Researcher: The target is the copper chaperone PCu(A)C from Rubrivivax, a protein of a family that helps deliver copper to cytochrome oxidase. Its sequence is: MTTLKTLAATAALVMVTAASAAEPPVVRLVDGWARSSGPAETATEAYVAITADEPLRLVGARSPWAAEVQVAAPGGVLRLAAGRTTRLQPGGAALRLVGLRWQVRDGDVIPVSLVFEDAGGRRFVRHFGAVGRSPDRGLTGPTARLSAGSVPSR
Researcher: The binder is a 68-residue three-helix minibinder. The starting design is: QIADEDKERKEMLEFFIEFVKYFIEQNPSVSSKIREEIMAILEKYRKNQIDFEEFFRELGKLFYKFMQ

Structure prediction before any mutation:
């Protein structure tokens, strides 16, 4: 009877409270992508380039495609300097998707939410789409190992 | 088991609703167009033309199209 109205009222109250806060920081999220997964794999990694106009911390992440998304960085937190692009990428910091609900195929778009925290301790959320792709493993044909400048080396 | 699956699906849909609301708030000029395309995908799901997994894949691709 009133359960749905109570949830709607709670959601509306939360939105009103958030609207009274100071202007949120500008955060650009570009080049979002995720490793394609095999049909039996239950985990993968996602990456994005982040640029913020003030110092921020990336403190959490979520996606409906996974049971959990972990910020894979020292201490589970990634610090962002104002005006600098911080790149999550293979071999560096990453978003680890754990408990995948289904396979990530090339060309899929995985919605990802990032939780940021500013210097005042206030938290806010930003979203991006991570495009499924096969990662470059650094493995190339034998000609790439043997010579620079051979025609197949490209 | 059925109740756990329904809870999981509800949570996934709620996440998607929040995601779409955020995107429309950032891009109000495309809001009616996005709604129209979401409704088309929902209709496919209602008619059992796609399953829940395909429904969510279609939604993700739609979002990417409008982020470009």
């Amino acid at each position: 009877m009133t359960t749905l109205k109570t949830l709607a009222a709670t959601a509306a109250l939360v939105m009103v409270t958030a609207a009274s806060a100071a202007e949120p920081p500008v955060v650009r999220l570009v080049d979002g992508w995720a490793r394609s997964s095999g049909p039996a794999e239950t985990a993968t990694e996602a990456y994005v380039a982040i640029t913020a106009d003030e110092p921020l911390r990336l403190v959490g992440a979520r996606s409906p495609w996974a049971a959990e998304v972990q910020v894979a960085a020292p201490g589970g937190v990634l610090r962002l300097a104002a005006g600098r692009t911080t790149r999550l990428q293979p071999g560096g910091a990453a978003l680890r998707l754990v408990g995948l609900r289904w396979q990530v195929r090339d060309g899929d778009v995985i919605p990802v939410s990032l939780v940021f925290e500013d210097a005042g301790g206030r938290r806010f959320v930003r979203h991006f789409g991570a495009v499924g792709r096969s990662p470059d493993r650094g493995l190339t044909g034998p000609t790439a190992r043997l010579s620079a400048g051979s025609v197949p080396s490209r | 088991q059925i109740a756990d699956e329904d809870k999981e699906r509800k949570e996934m849909l709620e996440f998607f609703i929040e995601f779409v609301k955020y995107f429309i708030e950032q891009n109000p000029s495309v809001s009616s167009k996005i709604r129209e395309e979401i409704m088309a995908i929902l209709e496919k799901y209602r008619k059992n033309q796609i399953d829940f997994e395909e429904f969510f894949r279609e939604l993700g691709k739609l979002f990417y199209k409008f982020m470009q």
Researcher: Where on the target does it sit?

Modeller: Along helices 1 and 3. Everything here, structures and binding effects alike, is inferred by computation; none of it has been observed in an experiment. In the model, the target offers a greasy helical stretch (L4 to V16), strand residues such as P111, H127 and F128, and a loop with P64, W65, W102 and R105. On the binder, F15 lies against target R62, S63, P64 and S113, F19 against P111 and H127, and F56 against P64 and W102. R57 pairs with target D108, while E8 pairs with R101.

Researcher: Start with K61 on helix 3. Where does the K61R variant land relative to the running best, which for now is the starting design?

Modeller: On par, by prediction, so K61 stays. The lysine only grazes target G107, D108 and V109, and the arginine only grazes D108. The edit keeps the positive charge at a spot with little contact to lose, which probably explains the flat result, although the modelled pose moves a little.

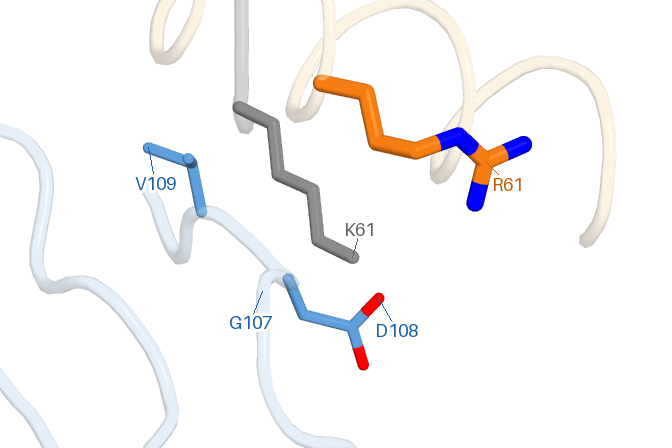
K61R, with the old side chain in gray, the new one in orange and target residues G107, D108 and V109 in blue. The close-ups each come from a single predicted structure, whose polar contacts are dashed; a bond that most other predictions lack is treated as absent in the text.

Researcher: R57 is also on helix 3. It contacts target W65 and R105, bonds to the backbone of Q103 and forms a salt bridge with D108. Does R57L reduce the binder's affinity for the target?

Modeller: Yes, the prediction is a very large reduction, and R57 stays. The model of the variant is too uncertain to read new contacts from. Still, leucine has no charge to pair with target D108 and cannot make the side-chain hydrogen bond to Q103. Losing those likely outweighs any relief from moving a positive charge away from target R105.

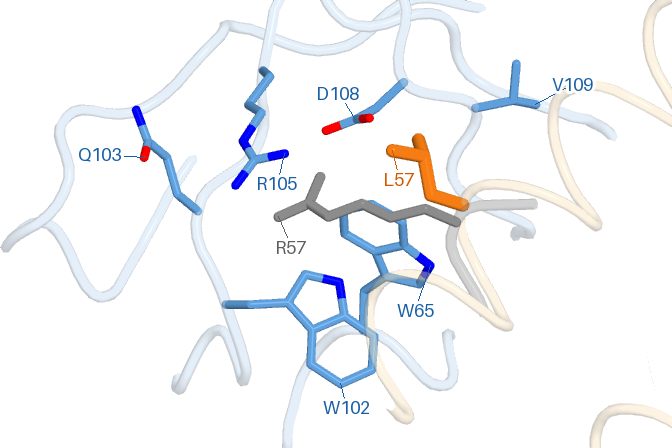
R57L laid onto the earlier design's pose, with target residues W65, W102, Q103, R105, D108 and V109.

Researcher: K21 is on helix 1 and has no steady contact with the target. How would binding shift if the binder took on K21Y?

Modeller: It would probably not shift, so the running best keeps K21. The tyrosine finds no steady partner on the target either. Swapping a charge for an aromatic ring seems to matter little where neither side chain engages.

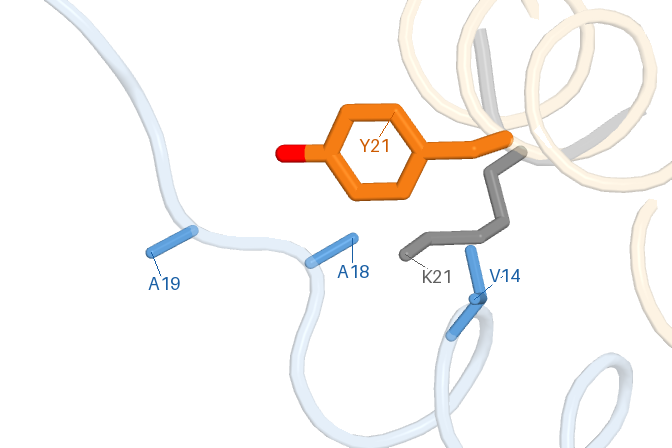
K21Y, with the old binder laid onto the new pose and target residues V14, A18 and A19 drawn.

Researcher: E53 on helix 3 rests against target W102. Where does the E53I variant land?

Modeller: About level with the running best, as predicted, and E53 is kept. Isoleucine still rests against W102, and R57 gains contact with target D108 as the pose shifts. Retaining the W102 contact may be why trading a charge for a greasy side chain costs so little.

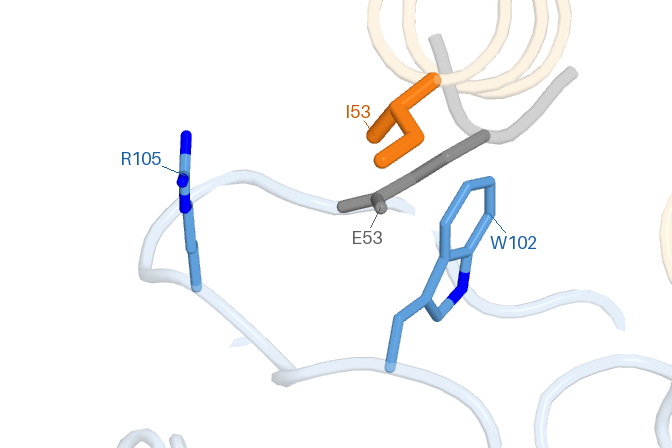
E53I beside target residues W102 and R105.

Researcher: F15 on helix 1 touches target R62, S63, P64 and S113. Does F15Q reduce affinity?

Modeller: No, it is predicted to raise it, and Q15 joins the running best. The glutamine keeps R62 and P64 but gives up S63 and S113, so the gain doesn't come from more contact at this position. One plausible reason is that a polar side chain suits the neighbourhood of charged R62 better than a phenyl ring does. The pose also shifts, bringing binder E25 against target A19, so the explanation stays tentative.

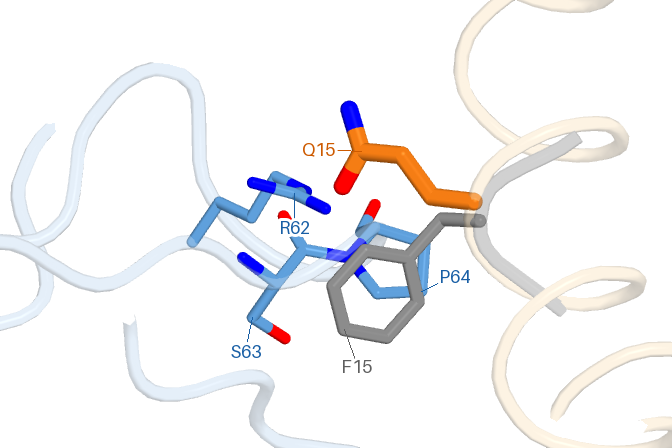
F15Q, with the old binder laid onto the new pose and target residues R62, S63 and P64 drawn.

Researcher: With Q15 in place, consider L13 on helix 1, which lies against target L7 and A8. How would binding shift with L13E?

Modeller: It would likely weaken, so L13 stays. The glutamate touches target T3 and L7 instead. E53 gains a salt bridge with target R105 and F16 reaches L7, but E25 loses A19. The likely problem is a negative charge set against a greasy part of the target helix, with those gains elsewhere not making up for it.

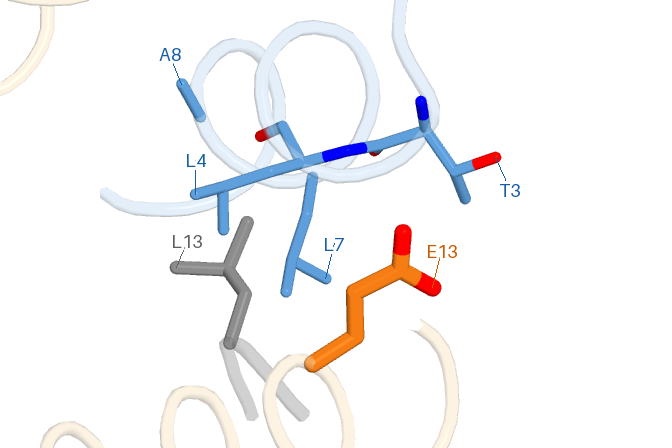
L13E near target residues T3, L4, L7 and A8.

Researcher: F23, also on helix 1, has no steady target contact. Where does the F23L variant land?

Modeller: Above the running best, by prediction, and L23 is carried forward alongside Q15. The leucine has no steady target contact either, so any benefit must be indirect. F16 now meets target A11, and F63 meets F128 and G129, while Y22 loses R126 and E25 loses A19. Those contacts show a rearrangement but don't establish why it helps.

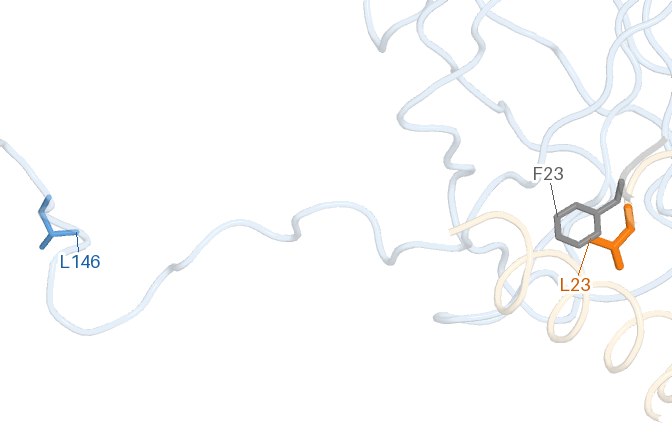
F23L, with target residue L146 drawn.

Researcher: F56 on helix 3 sits against target P64 and W102. Does F56M reduce affinity?

Modeller: Yes, a reduction is predicted, and F56 remains. Methionine still touches both P64 and W102, so the loss is in the quality of the contact or in its surroundings. Aromatic phenylalanine is probably the better match for tryptophan and proline. Y22 regains R126, but L13, F16 and F63 lose their contacts with target L7, A11 and F128.

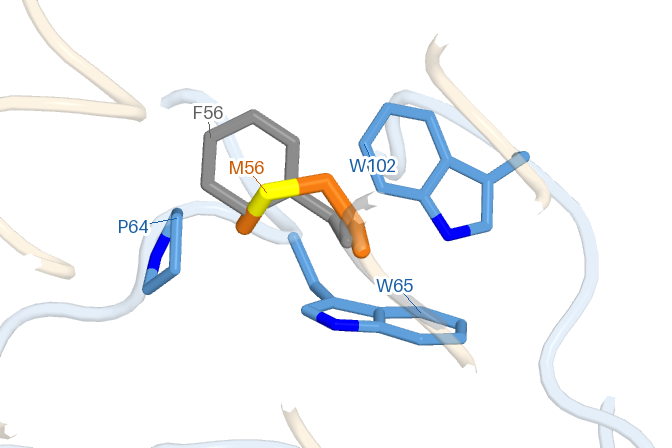
F56M against target residues P64, W65 and W102.

Researcher: Back at K21, which now just brushes target A18: how would binding shift with K21R?

Modeller: It would probably not shift, and K21 stays. The arginine just brushes target M15. Like K21Y, this edit changes a side chain with little hold on the target. The model also loses L13 on L7, F16 on A11 and L42 on A12, yet the predicted binding is about the same.

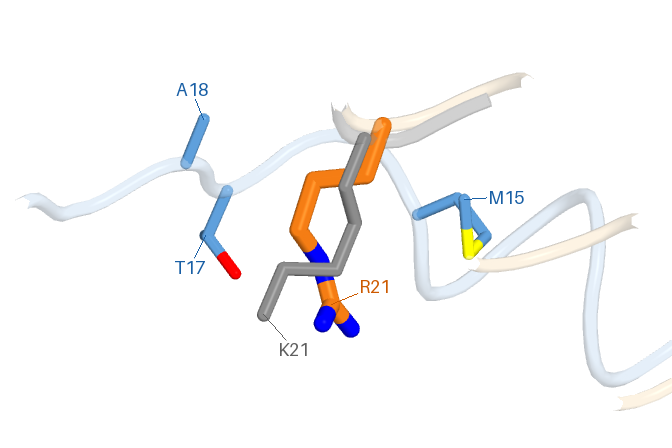
K21R near target residues M15, T17 and A18.

Researcher: F19 on helix 1 contacts target P64, P111, V112 and H127. Where does the F19R variant land?

Modeller: Far below the running best, as modelled, so F19 is retained. Arginine keeps P111 and H127 and adds a hydrogen bond to target S113, but loses P64 and V112. A charged side chain is likely a poor substitute for a greasy ring here, and the new bond doesn't compensate. F63 also loses G129.

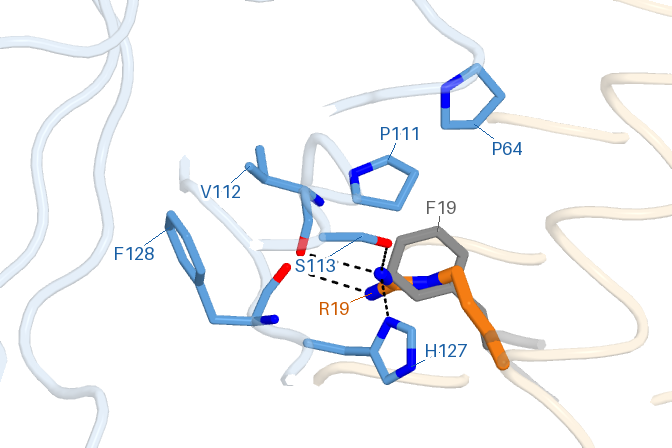
F19R among target residues P64, P111, V112, S113, H127 and F128.

Researcher: G60 on helix 3 has only a light touch on target V109. Does G60S reduce affinity?

Modeller: No, it is predicted to raise it, and S60 joins Q15 and L23 in the running best. The serine forms a hydrogen bond with target W65 and also contacts P111. Glycine has no side chain to offer, so the small polar group probably helps. Nearby, F56 gains W65, F63 gains P111 and Y64 gains G129. Against that, Q15 loses R62, F16 loses A11 and L42 loses A12.

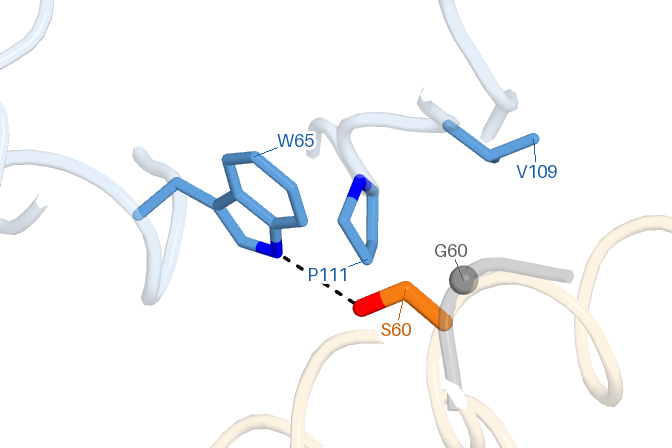
G60S near target residues W65, V109 and P111.

Researcher: In this new background, how would binding shift with F19W?

Modeller: It would likely weaken by a wide margin, so F19 stays. Tryptophan keeps P111, V112 and H127 and gains a hydrogen bond to target S113, but loses P64. F63 also loses P111. The ring is still aromatic, so the extra bulk is the likelier trouble.

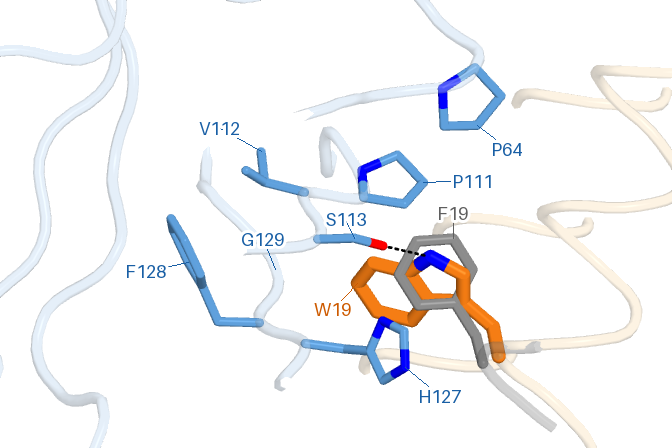
F19W among target residues P64, P111, V112, S113, H127, F128 and G129.

Researcher: F19R was tried before S60 was present. Where does it land with S60 in place?

Modeller: Again far below the running best, by prediction, and F19 remains. Arginine keeps P111 and H127 but loses P64 and V112. The S60 bond to target W65 disappears, as do F63's contacts with P111 and F128. E53 gains a salt bridge with R105, which evidently isn't enough. The same inference holds in both backgrounds: a charge fits poorly where phenylalanine sits.

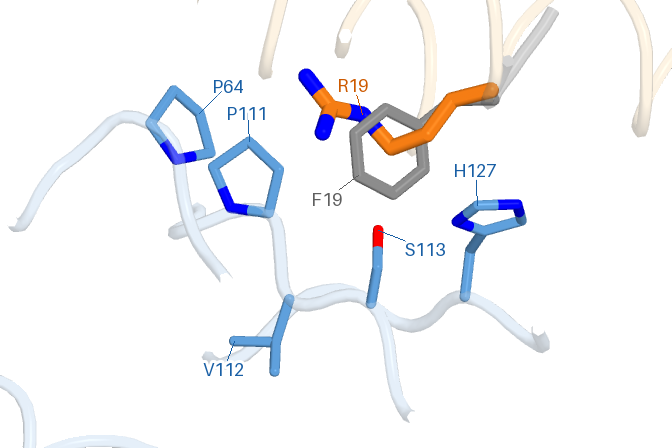
F19R in the S60 background, with target residues P64, P111, V112, S113 and H127.

Researcher: I17 on helix 1 lies against target A11. Does I17F reduce affinity?

Modeller: Yes, and the predicted drop is large, so I17 stays. The phenylalanine touches both A11 and A12, so more local contact doesn't help. Its larger side chain may disturb the fit nearby: F19 loses P64 and V112 while gaining F128, and F56 loses W65. S60 also gains contact with V109, including a hydrogen bond to its backbone.

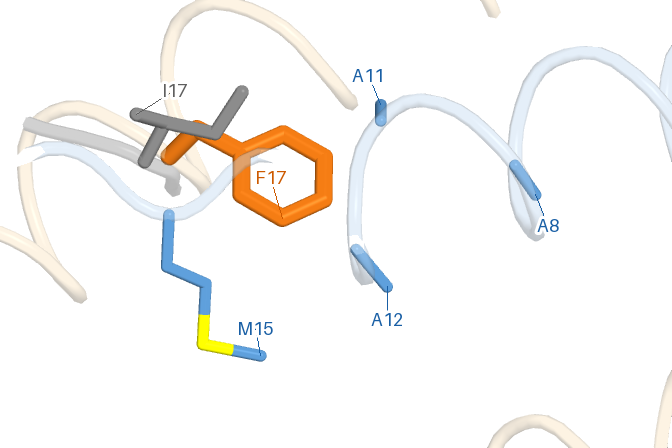
I17F against target residues A8, A11, A12 and M15.

Researcher: D6, near the start of helix 1, grazes target L4. How would binding shift with D6T?

Modeller: It would probably not shift, and D6 is kept. Threonine has no steady target contact, so little is lost at the position itself. E53 gains a salt bridge with target R105, with no predicted benefit overall.

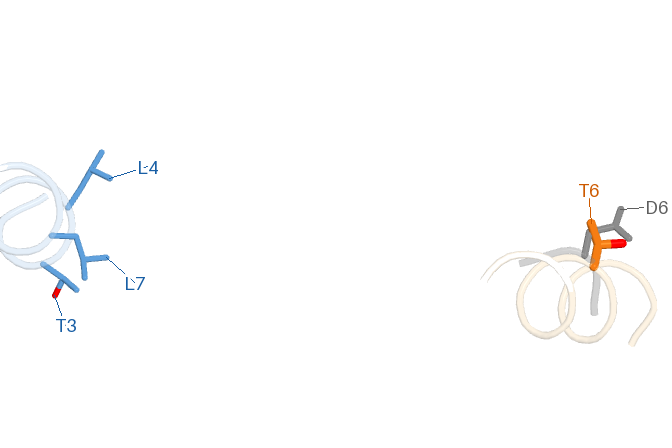
D6T near target residues T3, L4 and L7.

Researcher: Y45 on helix 2 lightly touches target L4 and K5. Where does the Y45W variant land?

Modeller: Far below the running best, as predicted, so Y45 stays. Tryptophan makes a firmer contact with L4, and Q15 regains R62. Elsewhere, S60 trades its bond to W65 for one to the backbone of V109, and F63 loses F128. Those changes may contribute, but the contacts don't clearly explain so large a drop.

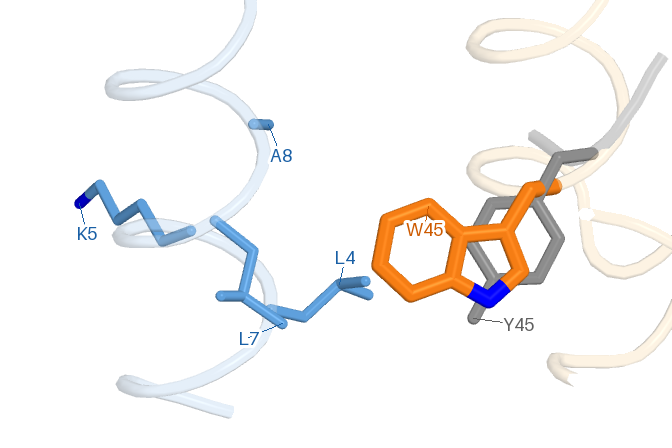
Y45W near target residues L4, K5, L7 and A8.

Researcher: Which design is the overall best, then?

Modeller: The one carrying F15Q, F23L and G60S, predicted to bind far better than the starting design. Its sequence is: QIADEDKERKEMLEQFIEFVKYLIEQNPSVSSKIREEIMAILEKYRKNQIDFEEFFRELSKLFYKFMQ

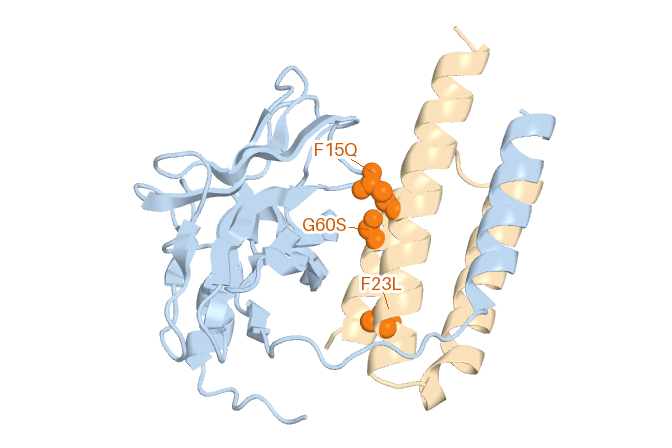
The whole final complex, with the target in pale blue, the binder in pale orange and the side chains that differ from the start as orange spheres.

Researcher: What does this target seem to want from a binder?

Modeller: The predictions favor an aromatic core that fits closely, framed by well-placed polar groups. At position 19, phenylalanine suits the P64, P111, V112 and H127 surface; both arginine and the bulkier tryptophan do badly. At 56, phenylalanine against P64, W65 and W102 is favored over methionine. At 57, arginine serves D108 and the Q103 backbone, and leucine is a poor replacement.

Researcher: And the smaller or greasier positions?

Modeller: Facing the target's N-terminal helix, position 13 favors leucine over glutamate, and 17 favors isoleucine over phenylalanine, so avoid a negative charge at the first and added bulk at the second. At 60, a small polar serine that can bond with W65 beats glycine. Glutamine at 15 beats phenylalanine, though the reason is less certain.

Researcher: Which lessons are weakest?

Modeller: The gain from leucine at 23 and the loss from tryptophan at 45, since neither follows clearly from the contacts. Positions 6, 21, 53 and 61 tolerate the edits tried, so they look like poor places to seek large gains. The salt bridges from E8 to R101 and E18 to R62 look sensible to keep, but no variant tests them.